Nanobody designs against a cupin domain-containing protein from Actinomycetes

Target, the cupin domain-containing protein: MPVATLSGAPEFAFGDAVFRSLAVPSRGSTRFAIWALELAPGMSGDAHSLDCEEVLVIHSGQISARIGTEEIQAGPGDAVIVPPETSLVLRNVTAEPVHATAITSAGFRATLGDTTMIPPWSL

Starting nanobody, numbered sequentially rather than by an antibody scheme: QVQLQESGGGLVQTGGSLRLSCKASGRTFGLKSRAWSRQAPGKQREFVASILLEYGFTYYSGSVKGRFTVSRDNAKETVYLQMNDLKPEDSAVYYCAAVDRNVLSSNTNAYDYWGRGTQVTVSS

Folding the sequences together gives this model.
Amino acid sequence: MPVATLSGAPEFAFGDAVFRSLAVPSRGSTRFAIWALELAPGMSGDAHSLDCEEVLVIHSGQISARIGTEEIQAGPGDAVIVPPETSLVLRNVTAEPVHATAITSAGFRATLGDTTMIPPWSL
Amino acid sequence: QVQLQESGGGLVQTGGSLRLSCKASGRTFGLKSRAWSRQAPGKQREFVASILLEYGFTYYSGSVKGRFTVSRDNAKETVYLQMNDLKPEDSAVYYCAAVDRNVLSSNTNAYDYWGRGTQVTVSS
Repeated sequence: MPVATLSGAPEFAFGDAVFRSLAVPSRGSTRFAIWALELAPGMSGDAHSLDCEEVLVIHSGQISARIGTEEIQAGPGDAVIVPPETSLVLRNVTAEPVHATAITSAGFRATLGDTTMIPPWSL
Repeated sequence: QVQLQESGGGLVQTGGSLRLSCKASGRTFGLKSRAWSRQAPGKQREFVASILLEYGFTYYSGSVKGRFTVSRDNAKETVYLQMNDLKPEDSAVYYCAAVDRNVLSSNTNAYDYWGRGTQVTVSS
């Protein structure tokens, strides 16, 4: 079945972020790991990096981010492009949730501080 | 309701090992995550480790990574914490926790069910 429904997506929480697996290897994708992302109002995430490119497409809310040394903001319809091996901090400094889609390569690894892992929402 | 019972605590010398167990009983059907936390006298409860029951993924606090291992036996409704190379600063009451969502974070407020705890004391 080539449709991975949002209603059937496994859901994961990490910090004040919620991840819902969409097009990931466990659901039939071979090249991509794609999940729905929700950032709670007022959240500030930890610095992390991926060994692949990450693209965030914003559906609602206003996201703030530090990408390497760059500070950016993005709103509905915008795409945020994070190069491989680049430090990322995601923030939602507003009173409304941010909803986005994250797009990455299947099989990537994430680094948070001294921990390297494959996030469970990407598998 | 879900009931959690820790066991395996005790007195151990520095450099020693202990294995904690946490058995869940009652309405365990919907539980998806387990965690361990600890609280030393006069300190706030501190996250130690978590595990996703279906996926087996684990997450550790920096203070215990490399020394502690969390594992699960879903058939027995039990999670374990293997604690190696114990230090006096590991002395605390250890609590296990559970929730009906996949949670892999250091936020102890994410867990709904808690055990009564088991004391671990590491002597010099």

All structures and effects described here are computed, not measured, and real binding may differ.

Design 1 makes the change Tyr59Trp in the nanobody's CDR2 loop, where the tyrosine rests against target Phe14. The predicted verdict is stabilizing for binding, and this design becomes the reference. The tryptophan keeps Phe14 and also reaches Leu112, Thr115 and Met117 on the target's strands. Its larger ring system probably covers a mostly nonpolar patch that tyrosine cannot span.

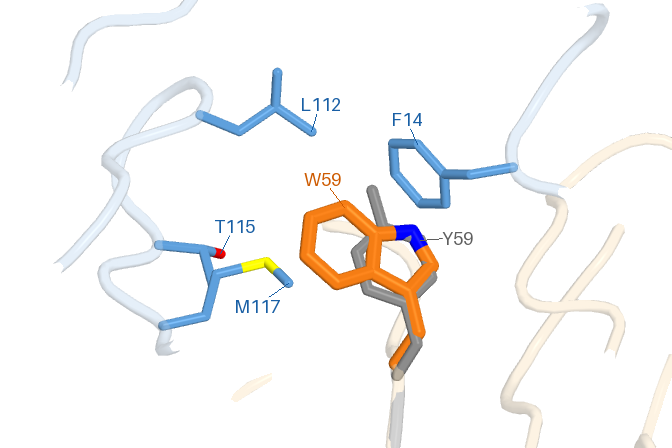
Tyr59Trp with target Phe14, Leu112, Thr115 and Met117, showing the old side chain in gray, the new one in orange and target residues in blue. Only one of the repeated predictions is pictured each time, with dashes for its possible hydrogen bonds; the text goes by what most predictions agree on, which may be fewer bonds.

Design 2 tries Tyr55Phe, at a CDR2 residue that lies against target Phe12. Once this change is in the sequence, affinity is expected to be lower, so Tyr55 stays. Phenylalanine still meets Phe12, and the contacts do not explain the loss. The missing hydroxyl may matter for solvation or for the shape of the loop.

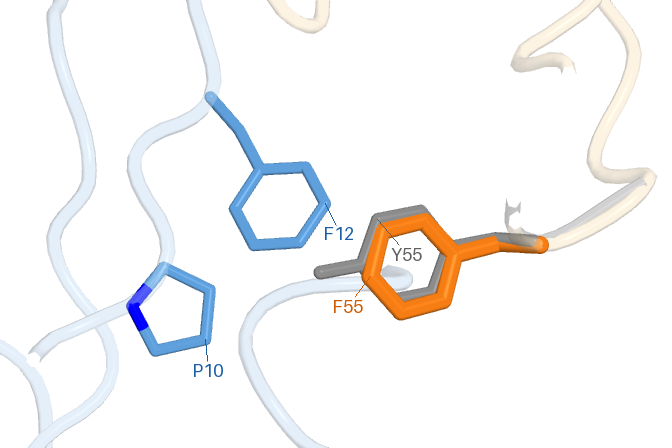
Tyr55Phe beside target Pro10 and Phe12.

Design 3 moves to CDR3 with Leu104Arg. The leucine forms a main-chain hydrogen bond with target Ala13 and sets its side chain against target Phe14 and Pro120. Swapped into the reference, the change severely impairs predicted binding and is dropped. No reliable bound arrangement emerges, so there are no new contacts to read. A long, charged side chain is plausibly a poor match for these nonpolar rings.

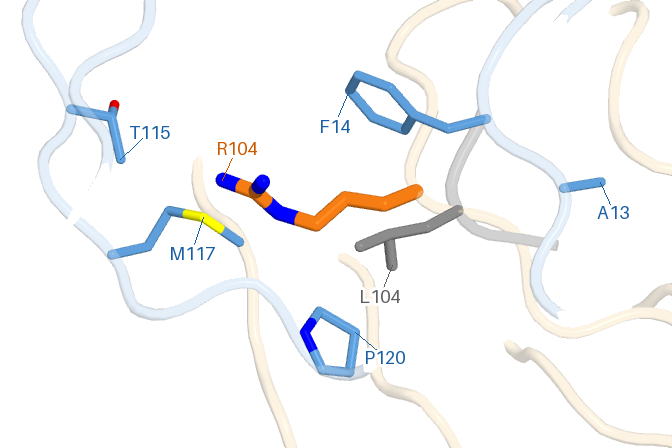
Leu104Arg with target Ala13, Phe14, Thr115, Met117 and Pro120.

Design 4 is Phe57Leu, replacing a CDR2 ring that touches target Met117 and Pro120. The call is that modelled binding is sharply down, and Phe57 is retained. Leucine reaches the same partners, but target Pro120 loses its contact with nanobody Leu104 and gains one with nanobody Tyr55. Aromatic faces stack well on proline, so removing the ring may both weaken that packing and unsettle its neighbors.

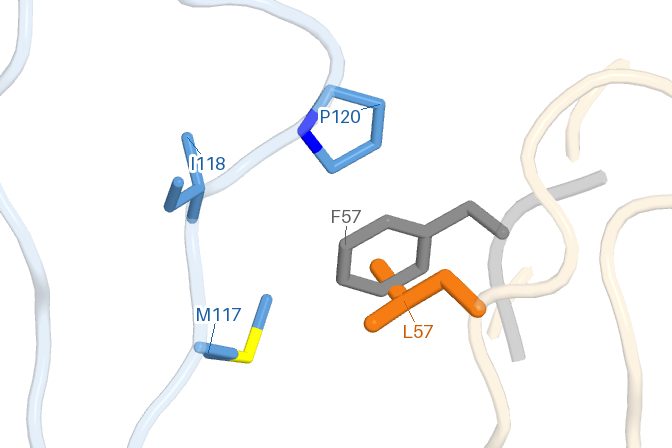
Phe57Leu near target Met117, Ile118 and Pro120.

Design 5 introduces Leu104Tyr, at the CDR3 leucine that contacts target Phe14 and Pro120 and pairs with the Ala13 backbone. Following the change, computed binding is reduced, and the reference stands. Tyrosine preserves those interactions and adds target Met117. Touching more of the target does not help here, perhaps because a broad, rigid ring fits the space less comfortably than an aliphatic side chain.

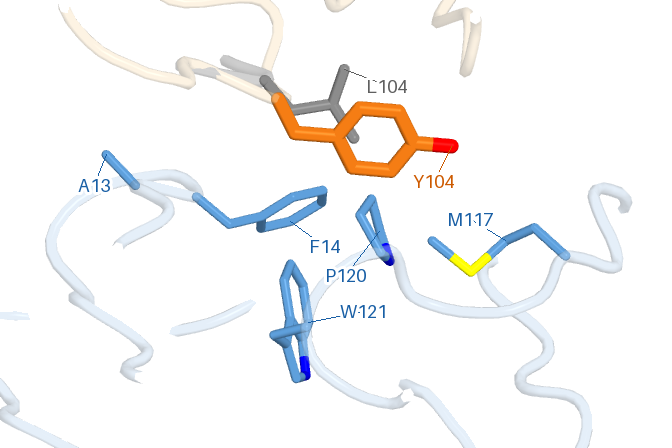
Leu104Tyr among target Ala13, Phe14, Met117, Pro120 and Trp121.

Design 6 carries Ser105Tyr in CDR3, where the serine only grazes target Gly15. The change is predicted to stabilize binding, and it joins Trp59 in the new reference. Tyrosine lies against target Phe14 and Gly15, and its backbone now hydrogen bonds to that of Gly15, while nanobody Leu52 loses touch with target Pro120. Glycine leaves its main chain exposed, so a ring can likely settle there and hold the two backbones together.

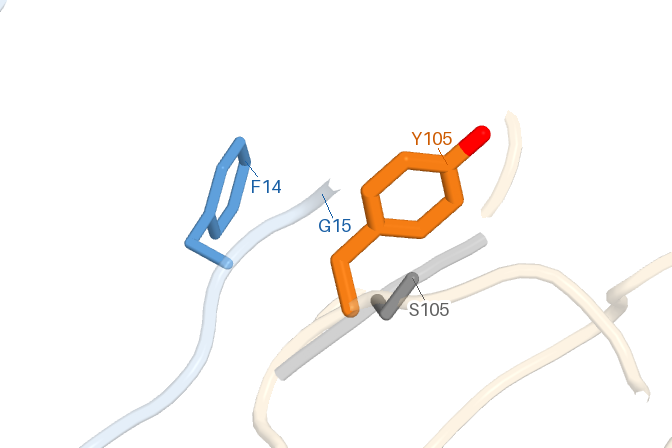
Ser105Tyr with target Phe14 and Gly15.

Design 7 tests Leu52Tyr in CDR2. In the reference, this leucine sits against target Phe12. With tyrosine in the sequence, expected affinity is far lower, and the change is discarded. The prediction gives no dependable placement of the nanobody, leaving the cause uncertain. One possibility is that there is too little room beside Phe12 for a longer, stiffer side chain.

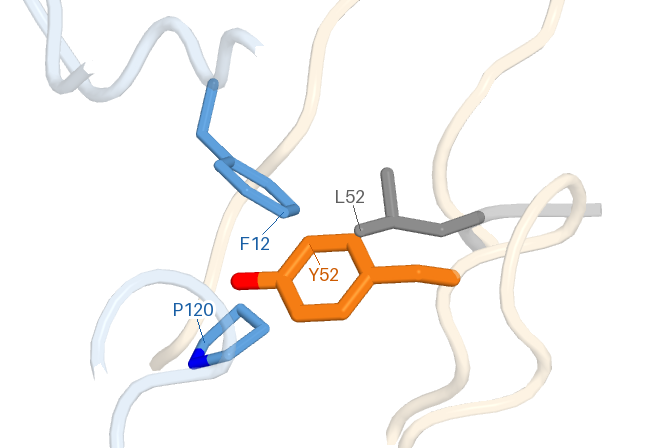
Leu52Tyr beside target Phe12 and Pro120.

Design 8 is Asn102Arg. This CDR3 asparagine hydrogen bonds to the backbone of target Glu11, touches target Phe12 and pairs its own main chain with that of target Ala13. Placed in the reference, the change impairs modelled binding, so Asn102 remains. Arginine keeps the Phe12 and Ala13 interactions and lies along Glu11, but the hydrogen bond to the Glu11 backbone is gone. A positive charge near the glutamate apparently cannot replace a short, well-placed amide.

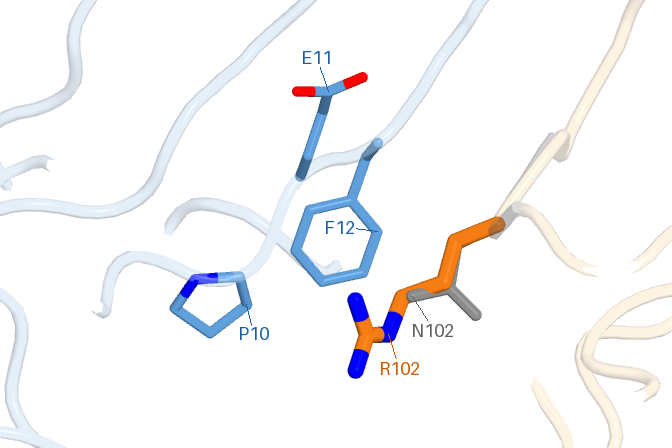
Asn102Arg with target Pro10, Glu11 and Phe12.

Design 9 makes the change Ser106Leu, at a CDR3 serine in only marginal contact with target Gly15. The prediction has binding down by a wide margin, and the serine is kept. Leucine merely brushes target Ala13 and Phe14, which does not account for so large an effect. The loop may need a small or polar residue here to hold its shape.

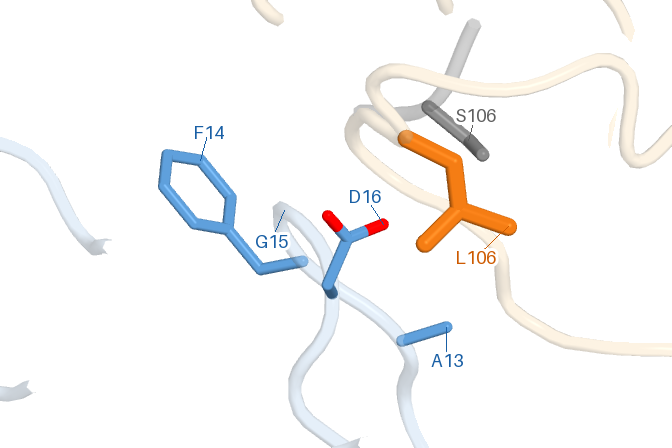
Ser106Leu near target Ala13, Phe14, Gly15 and Asp16.

Design 10 tries Arg101Gly, at a CDR3 position with no persistent contact to the target. After this change, predicted binding is reduced, and the reference keeps its arginine. Glycine makes no lasting contact either, so any explanation is indirect. Its flexible backbone could loosen the loop just ahead of the segment that pairs with the target.

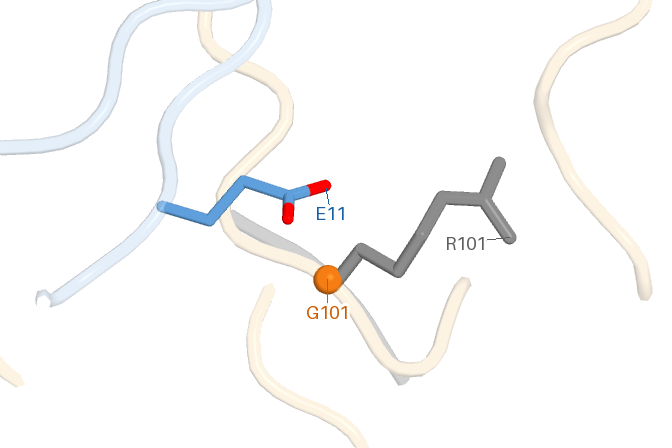
Arg101Gly shown with target Glu11.

Design 11 is Tyr105Phe. The nanobody's tyrosine covers target Phe14 and Gly15 and shares a backbone hydrogen bond with the latter. The computed verdict is roughly neutral for binding, and the reference continues with Tyr105. Phenylalanine reproduces these interactions, and nanobody Leu52 regains target Pro120. This suggests that the ring supplies the benefit at this position and the hydroxyl adds little.

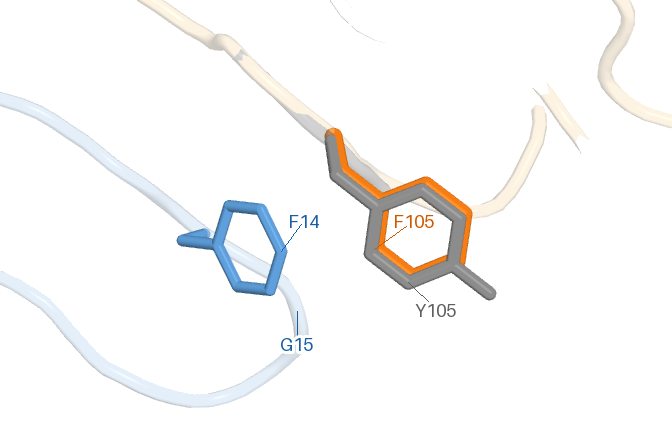
Tyr105Phe beside target Phe14 and Gly15.

Design 12 introduces Val103Ser in CDR3, where the valine leans on target Ala13. Once serine is in place, affinity is predicted to be much lower, so Val103 stays. Serine hardly reaches Ala13. Elsewhere, the nanobody's framework Lys65 stops packing against target Thr115, while its Leu52 picks up target Pro120. Valine probably supplies both a nonpolar cover for Ala13 and a preference for the extended backbone that strand pairing requires.

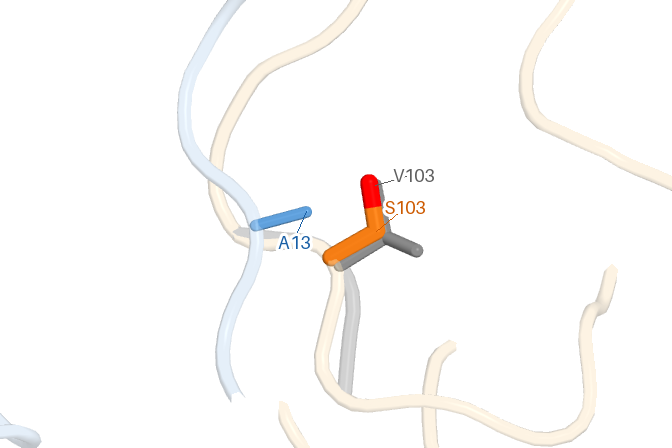
Val103Ser with target Ala13.

Design 13 carries Asn102Leu, replacing the CDR3 amide that bonds to the backbone of target Glu11 and rests on target Phe12. Built into the reference, the change greatly weakens computed binding and is set aside. Leucine retains Phe12 and the main-chain bond to target Ala13, and nanobody Leu52 gains target Pro120, but the Glu11 bond disappears. Leucine is close to asparagine in size, and arginine loses the same bond, so that polar interaction is the likely requirement.

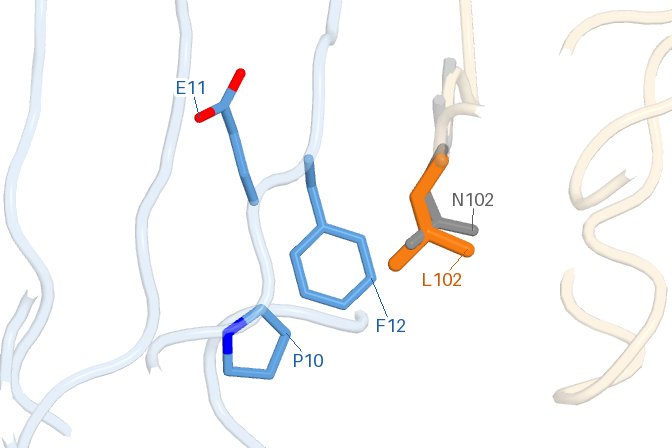
Asn102Leu near target Pro10, Glu11 and Phe12.

Design 14 tests Leu104Phe, at the CDR3 leucine that meets target Phe14 and Pro120 and bonds to the Ala13 backbone. Here the call is that predicted binding is steeply down, and the reference is unchanged. Phenylalanine holds those contacts and adds target Met117, while nanobody Leu52 reaches Pro120. Since tyrosine also loses ground at this position, the trouble seems to be the bulk or shape of the ring rather than a hydroxyl.

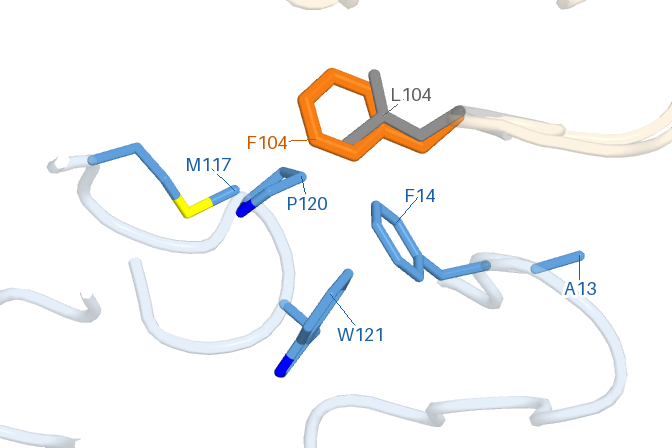
Leu104Phe among target Ala13, Phe14, Met117, Pro120 and Trp121.

Design 15 is Tyr55Pro, at the CDR2 tyrosine lying against target Phe12. Following the substitution, modelled binding is reduced, and the tyrosine is retained. Proline has no consistent contact with the target, although nanobody Leu52 gains target Pro120 and nanobody Lys65 hydrogen bonds to the backbone of target Asp114. These additions apparently do not make up for losing the tyrosine, and proline may also constrain the loop unfavorably.

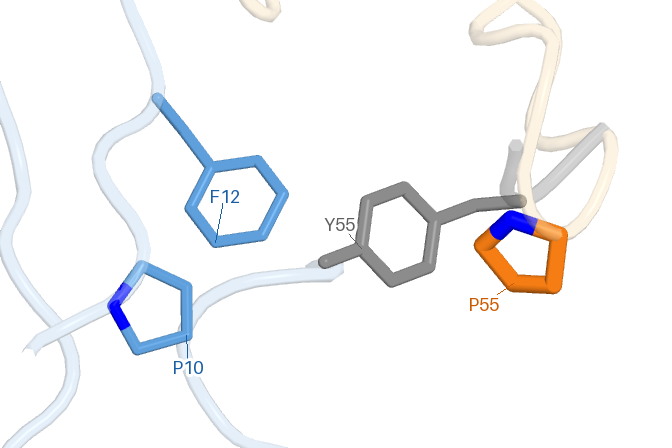
Tyr55Pro beside target Pro10 and Phe12.

Design 16 makes the change Leu104Ile, at the CDR3 leucine that touches target Phe14 and Pro120 and pairs with the Ala13 main chain. The predicted verdict is stabilizing for binding, and this design becomes the reference. Isoleucine keeps those interactions and also reaches Trp121, next to Pro120 in a target helix. Nanobody Leu52 gains Pro120, and nanobody Phe57 trades target Leu123 for Met117. Branching closer to the backbone may fit this nonpolar site better without adding bulk, and may also favor the extended conformation along Ala13.

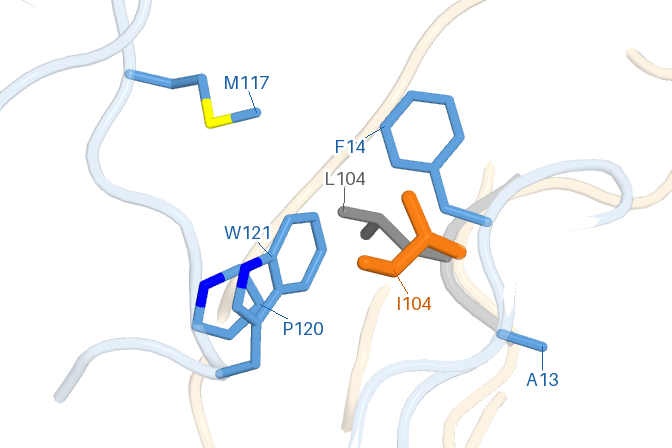
Leu104Ile among target Ala13, Phe14, Met117, Pro120 and Trp121.

The best design overall is Tyr59Trp+Leu104Ile+Ser105Tyr. It is predicted to bind far better than the starting nanobody, and its interface is modelled with confidence.

Final sequence: QVQLQESGGGLVQTGGSLRLSCKASGRTFGLKSRAWSRQAPGKQREFVASILLEYGFTWYSGSVKGRFTVSRDNAKETVYLQMNDLKPEDSAVYYCAAVDRNVIYSNTNAYDYWGRGTQVTVSS

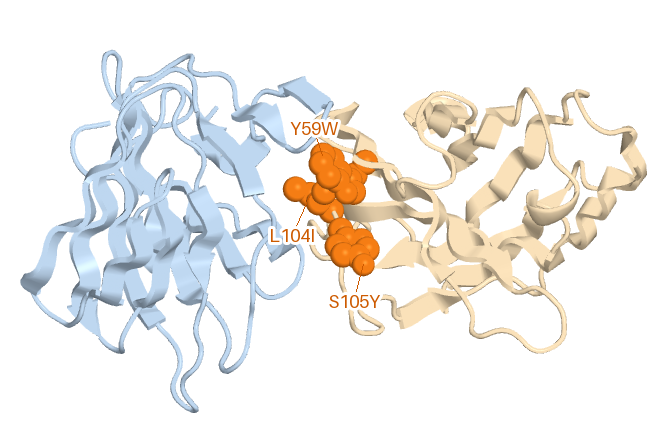
The whole final complex, with the target in pale blue, the nanobody in pale orange and the side chains from Tyr59Trp+Leu104Ile+Ser105Tyr as orange spheres.

The predictions favor a binder that hydrogen bonds along the target backbone from Glu11 to Gly15 while covering the nonpolar surface around Phe12, Phe14, Met117 and Pro120. In CDR3, that means asparagine at 102 for the target's Glu11 backbone, valine at 103 over Ala13, and a branched aliphatic residue at 104, preferably isoleucine, against Phe14, Pro120 and Trp121. Position 105 is best with an aromatic ring over target Phe14 and Gly15, where tyrosine and phenylalanine serve about equally.

In CDR2, the predictions favor leucine at 52 and tyrosine at 55 against target Phe12, phenylalanine at 57 on target Met117 and Pro120, and tryptophan at 59 spanning target Phe14 and Leu112. The nanobody's Lys65 adds a salt bridge to target Asp114 and a hydrogen bond to target Thr115 in the final model, though no design tests its contribution.

The changes to avoid in the binder, by these predictions, are arginine or an aromatic ring at 104, tyrosine at 52, and loss of the hydroxyl at 55, the ring at 57, the amide at 102 or the nonpolar branch at 103. Its Arg101 and Ser106 are also favored over the replacements tried, even though they make little or no contact with the target.